Minibinder design against a PH domain-containing protein from Myxococcota

Target sequence: MEILMSRTKKTAVLVAERGGEWSEWVEPLRDDVDDIAIVLQRQGESPSELATRVRERVAELQLEGELVAAALVGGDRWDPDTLSARSLMIRAIVSQMVPTGQGRLFLDGGGRAGRGRHAMQALAAVVEDQVGGGIAVLTQSPAVAPMAPARAA

Starting binder sequence: DEELKEMKEGLELMKAFFKLFKENYKENKDNHEDNLSFLRFIKTFAKYFFKSLGFFDEKDDDEDEKELKKQAEELLKAFEELEKEMEKEQ

The two are predicted to dock like this:
């Protein structure tokens, strides 16, 4: 038997909070990878409970291949519990993507809400500081921007 | 106008985050390092959020904008002071 690693399976995760418009992300993410996992916040599920499910799902994906793409689609809420959960989910995702050197993380603020857009841009900047350039962090919506290769900033 | 409204709303949001965090972090003393890590996250988030909202732009500020920028600077300083205080509590 040949020990030739010809191609590692590429995976993606799509996480959506309640109220987030996630469906337009499915096609762009699927085109870039072999498998996509979709984690949608359930009715009545707290932000903390969602973060736990995301961490568990991301750990399962690590066993299947390399996590190379992720999208976090936020709802309208920006209270402290929601922000804390977002930071935990992003940490779980990023910790798997940085070692690959090829990750793209999309942070979608859920449409045109001005405060949500600015807040997602700020969240992206915090994440970029934490990862030090190991992955691309983007705030573009799939409906507005083409899925072009990441460019060095 | 619209820009000033967004600045006001963003500042009030970060004030609310700071107040809630400050009032509640001592209830979870067993998680002190997690609380401190989260405070540092919120502080950095607030800096980038205020930057995106225009708080650091050097333009012709009217009196309302000057007041908001002053309050944002005071809030960021409060974040730094709480961070230092929590570091001493370890």
């Amino acid at each position: 038997m040949e020990i030739l690693m010809s191609r590692t399976k590429k995976t993606a995760v799509l996480v959506a909070e309640r109220g987030g418009e996630w469906s337009e992300w499915v096609e762009p993410l699927r085109d870039d990878v072999d498998d996509i996992a979709i984690v949608l916040q359930r009715q009545g599920e707290s932000p903390s409970e969602l973060a736990t499910r995301v961490r568990e799902r991301v750990a399962e994906l690590q066993l299947e291949g390399e996590l190379v793409a992720a999208a976090l689609v936020g709802g309208d809420r920006w209270d402290p519990d929601t922000l804390s959960a977002r930071s935990l989910m992003i940490r779980a995702i990023v910790s798997q993507m940085v070692p690959t050197g090829q990750g793209r993380l999309f942070l979608d603020g859920g449409g045109r809400a001005g405060r949500g857009r600015h807040a997602m841009q700020a969240l992206a900047a915090v994440v970029e500081d934490q990862v030090g350039g190991g992955i691309a962090v983007l705030t573009q919506s799939p409906a507005v921007a083409p899925m072009a290769p990441a460019r060095a900033a | 106008d619209e820009e000033l409204k967004e600045m006001k709303e963003g500042l009030e949001l970060m004030k609310a985050f700071f107040k809630l965090f400050k009032e509640n972090y001592k209830e979870n003393k067993d998680n002190h390092e997690d609380n401190l890590s989260f405070l540092r996250f919120i502080k950095t988030f607030a800096k980038y959020f205020f930057k995106s909202l225009g708080f650091f732009d050097e333009k012709d500020d009217d009196e309302d904008e000057k007041e908001l920028k002053k309050q944002a600077e005071e809030l960021l300083k409060a974040f730094e002071e709480l961070e230092k205080e929590m570091e001493k509590e370890q």

All structures and binding effects described here were computed, and none was measured.

Candidate 1. The predicted binding outlook for L53→W, in helix 2 of the binder, was strongly negative. The original leucine rested against target H118, and the tryptophan did too, but the polar contacts around it suffered. Binder E6 lost its hydrogen bond to H118, and binder S52 lost both its backbone hydrogen bond to H118 and its bond to target Q121. The bulky indole probably could not fit beside the histidine without disturbing its neighbors. The starting design remained the parent sequence.

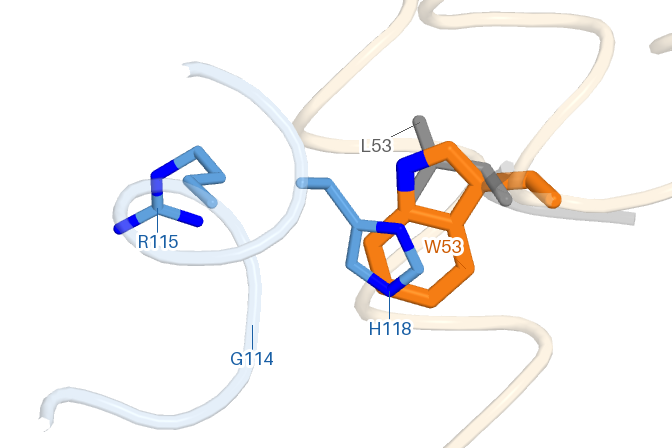
L53→W beside target G114, R115 and H118, with the old side chain in gray, the new one in orange and target residues in blue. Only one of the repeated predictions is pictured each time, with dashes for its possible hydrogen bonds; the text goes by what most predictions agree on, which may be fewer bonds.

Candidate 2. Relative to the parent sequence, F41→I in binder helix 2 greatly weakened the predicted association with the target. The phenylalanine had lain against target S87, L123 and V126, covering a largely nonpolar patch. Isoleucine gave up these contacts and only grazed target R91 and Q130. Although it is also hydrophobic, it is shorter and branches close to the backbone, so it probably could not fill the space occupied by the ring. F41 was kept.

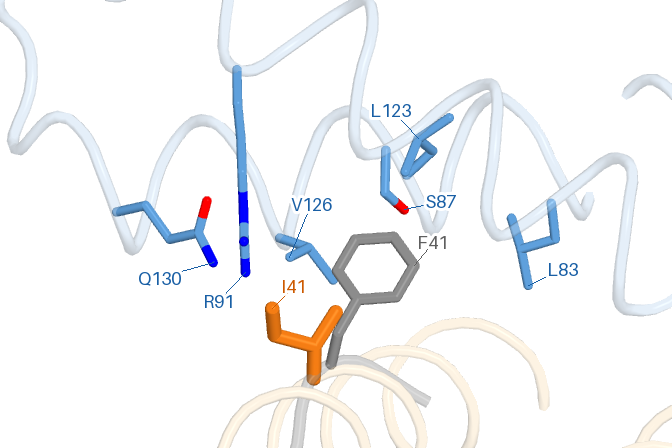
F41→I with target L83, S87, R91, L123, V126 and Q130.

Candidate 3. The complex between the target and the F41→M variant was predicted to bind less tightly than that of the parent sequence. Methionine made only glancing contact with target S87, V126 and Q130, and did not engage L123. The decline was smaller than with isoleucine, perhaps because a long, flexible side chain can follow part of the ring's path. It still lacked the broad, flat face of phenylalanine, and the substitution was dropped.

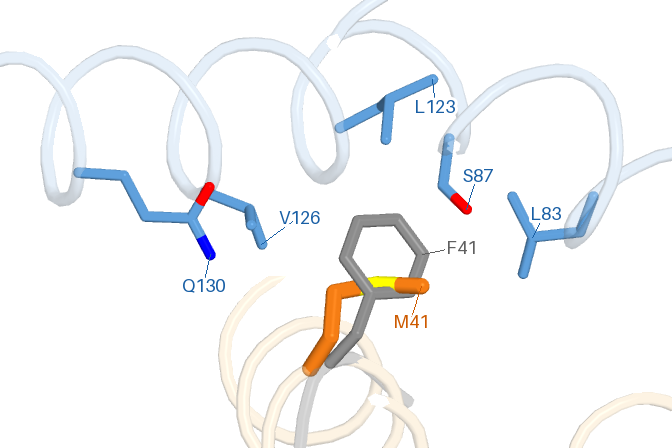
F41→M with target L83, S87, L123, V126 and Q130.

Candidate 4. The predicted affinity of L53→M showed no real departure from the parent sequence. Methionine sat against target H118 as leucine had. The hydrogen bond from binder E6 to H118 disappeared, but those made by binder S52 survived. Read alongside the tryptophan candidate, this suggested that position 53 accepts a nonpolar side chain of moderate size, and that the S52 bonds may matter more than the E6 bond. With nothing gained, L53 stayed.

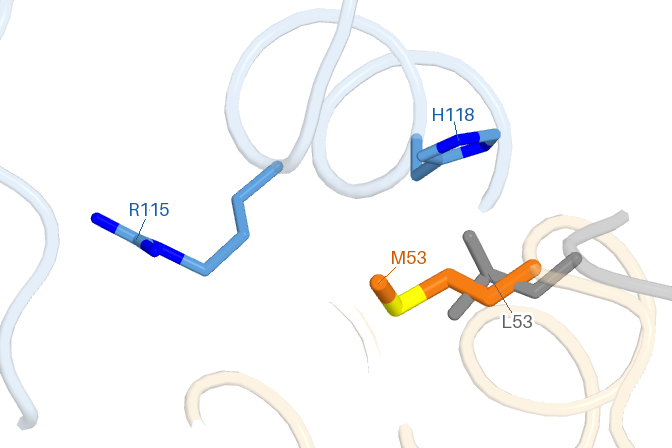
L53→M with target R115 and H118.

Candidate 5. F41→L made predicted binding much weaker. Leucine preserved the contacts with target S87 and V126 but lost the one with L123. Farther along helix 2, binder S52 also lost its backbone hydrogen bond to target H118. Isoleucine, methionine and leucine had all failed to engage L123, which suggested that the reach of the aromatic ring mattered beyond simple hydrophobicity. The parent sequence was unchanged.

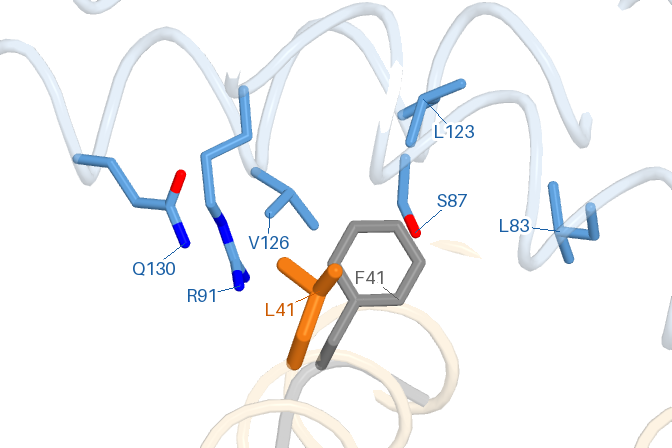
F41→L with target L83, S87, R91, L123, V126 and Q130.

Candidate 6. For Y48→I, in binder helix 2, the computed binding outlook was strongly negative. Tyrosine had stretched across target A122, A125, V126 and D129 and formed a hydrogen bond to D129. Isoleucine reached only the alanines and had no polar group to offer the aspartate. Binder F41 picked up a contact with target Q130, but E6 and S52 lost their hydrogen bonds to target H118. The shorter side chain probably left part of this target helix uncovered and allowed the binder to shift. Y48 was retained.

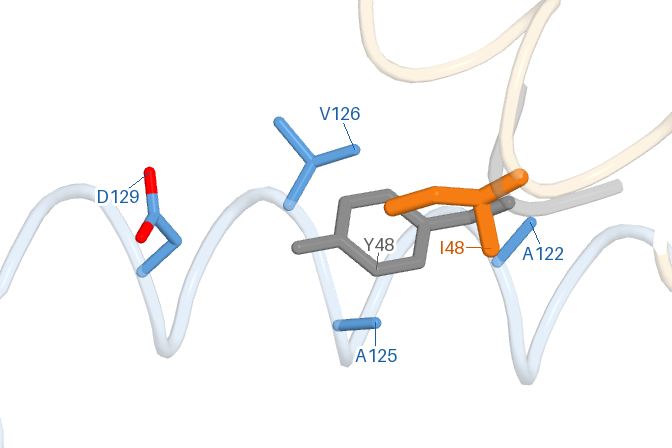
Y48→I with target A122, A125, V126 and D129.

Candidate 7. Relative to the parent sequence, L20→N in binder helix 1 strengthened the modelled association with the target. Leucine had touched target P80, whereas asparagine made no lasting contact with the target. The contacts did not explain the gain. A smaller, polar residue may have suited this partly exposed position or let the helix settle more comfortably, but that is conjecture. The L20→N variant became the parent sequence.

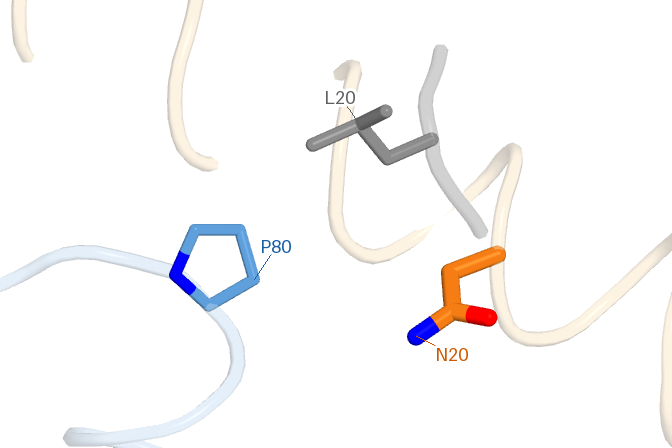
L20→N near target P80.

Candidate 8. The complex between the target and the Y48→H variant was expected to bind less tightly than that of the new parent sequence. Histidine kept the contacts with target A122 and A125 and the hydrogen bond to D129, but it no longer lay against V126 or D129. Binder F38 gained a contact with target S87. The penalty was milder than that of isoleucine in the earlier background, consistent with a polar ring replacing part of what tyrosine supplied. A hydrogen bond apparently could not make up for the smaller covered surface, and Y48 stayed.

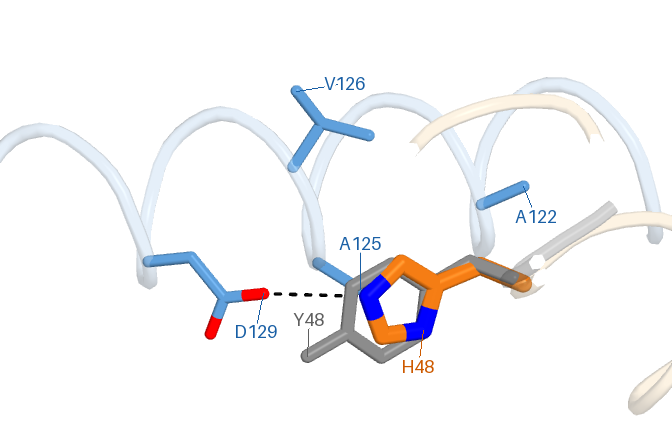
Y48→H with target A122, A125, V126 and D129.

Candidate 9. The predicted affinity of F45→K, in binder helix 2, showed a steep decline from the parent sequence. F45 had occupied the middle of the interface, among target L83, A119, A122 and L123. With lysine there, the binder could not be placed reliably on the target, so no new contacts could be assigned. These target side chains are all nonpolar and offer no partner for a charge. Removing the ring and forcing an ammonium group into such surroundings would probably be costly, and the substitution was discarded.

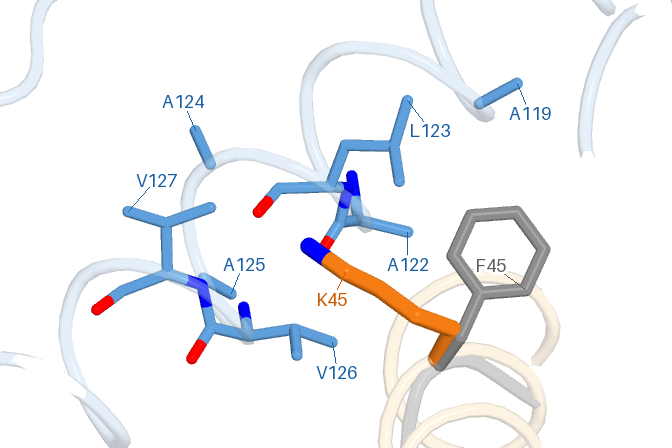
F45→K, laid onto the earlier design's pose, with target A119, A122, L123, A124, A125, V126 and V127.

Candidate 10. F41→L, this time in the parent sequence carrying N20, made predicted binding much weaker. Of the phenylalanine's contacts with target S87, L123 and V126, leucine held only the one with V126. The S52 backbone hydrogen bond was not lost on this occasion, so its loss was unlikely to be the main reason for the earlier leucine result. The common feature in both backgrounds was poorer coverage of the patch, including L123. F41 was again kept.

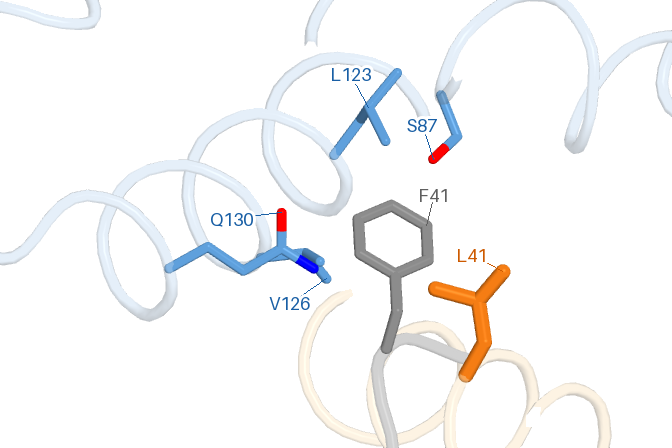
F41→L with target S87, L123, V126 and Q130.

Candidate 11. The predicted binding outlook for F38→Q, in binder helix 2, was positive. Phenylalanine had simply leaned against target S84. Glutamine formed a hydrogen bond to that serine and also lay against target L88. Other contacts appeared as well: binder M14 with target L83, binder F41 with target R91, and binder I42 with target S87. An amide is a natural partner for a serine hydroxyl, and the slimmer side chain may have allowed both binder helices to sit closer to the target. The substitution was carried forward, giving a parent sequence with L20→N/F38→Q.

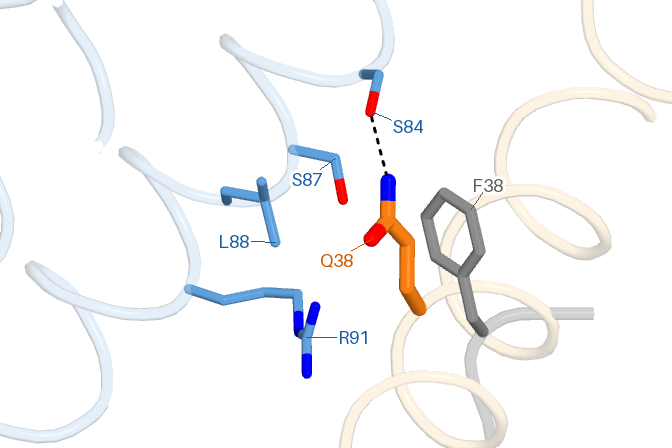
F38→Q with target S84, S87, L88 and R91.

Candidate 12. Relative to the parent sequence, E9→I in binder helix 1 greatly weakened the computed association with the target. Glutamate had only brushed target W78 and R115. Isoleucine made firmer contact with R115, while binder I42 lost its contact with target S87. These small changes did not readily account for so large a decline. The glutamate may have provided a favorable negative charge near the arginine, and a β-branched hydrophobic residue may also have suited this part of the helix less well. E9 was retained.

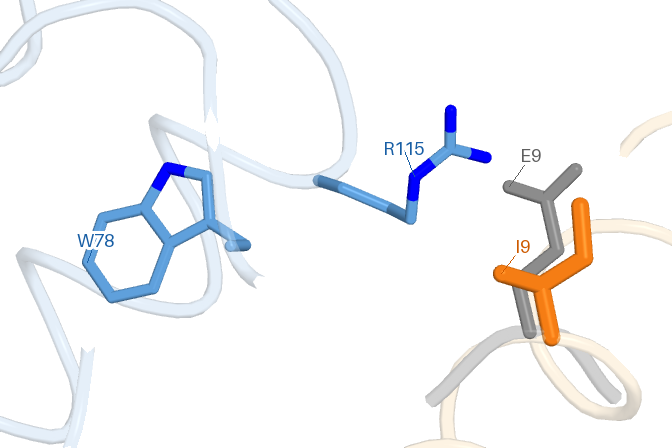
E9→I with target W78 and R115.

Candidate 13. The complex between the target and the T44→R variant was predicted to bind about as tightly as that of the parent sequence. Threonine, in binder helix 2, had touched target V126, and arginine did the same, presumably through the nonpolar part of its side chain. It formed no salt bridge with nearby target D129. The position appeared to have room for a long, charged residue without benefiting from it, and T44 stayed.

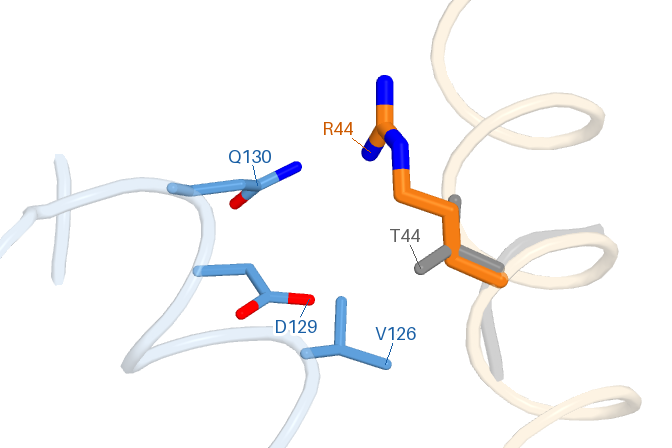
T44→R with target V126, D129 and Q130.

Candidate 14. The predicted affinity of F49→V, in binder helix 2, fell far below that of the parent sequence. The phenylalanine had been nestled against target W78, H118 and A119, where its ring could meet both aromatic and small nonpolar side chains. The valine variant yielded no dependable bound arrangement, so its contacts could not be read. Valine is hydrophobic but much shorter, and it probably left a gap where the ring had helped seat the helix. F49 was kept.

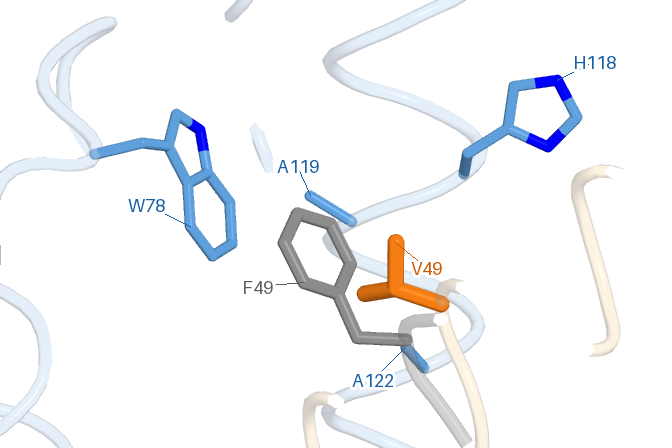
F49→V with target W78, H118, A119 and A122.

Candidate 15. E6→R, in binder helix 1, made predicted binding essentially no different. The glutamate's hydrogen bond to target H118 gave way to light contact between the arginine and target G114, R115 and H118. Even a charge reversal near R115 was tolerated, perhaps because the flexible side chain could turn toward solvent. This agreed with L53→M, in which the same bond was lost at no apparent cost. The parent sequence kept E6.

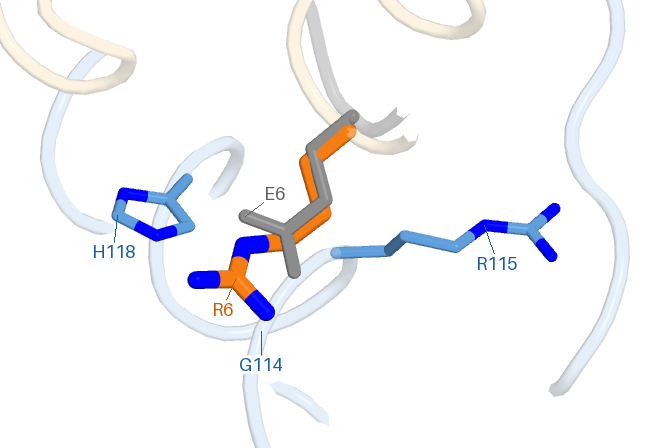
E6→R with target G114, R115 and H118.

The best design overall was L20→N/F38→Q. It was predicted to bind far better than the starting design, and its interface was modelled with confidence.

Final binder sequence: DEELKEMKEGLELMKAFFKNFKENYKENKDNHEDNLSQLRFIKTFAKYFFKSLGFFDEKDDDEDEKELKKQAEELLKAFEELEKEMEKEQ

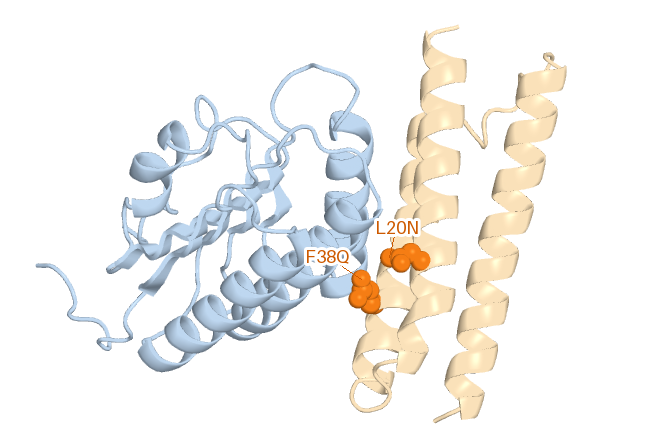
The final complex, with the target in pale blue, the binder in pale orange and the side chains that differ from the start as orange spheres.

For this target, the predictions favored a row of large aromatic side chains along binder helix 2. F41 covered target S87, I90, R91, L123 and V126, F45 sat among L83, A119, A122 and L123, and F49 met W78, H118 and A119. Y48 spanned target A122, A125, V126 and D129. Its hydrogen bond to D129 was absent from the final model, which suggests that its coverage mattered at least as much as its hydroxyl. Binder L13, M14, A16, F17 and I42 added nonpolar contacts across the target stretch from W78 to S87, although none of them was varied.

Around this core, the predictions favored polar residues: glutamine at binder position 38 to pair with target S84, asparagine over leucine at 20, and glutamate over isoleucine at 9. Binder S52 was never substituted, but its hydrogen bonds to target H118 and Q121 appear worth preserving, with a medium-sized nonpolar residue beside it at 53. Positions 6 and 44 tolerated arginine without a predicted gain. The changes to avoid, on these predictions, were smaller side chains at 41, 48 or 49, a buried charge at 45, and a residue as bulky as tryptophan at 53.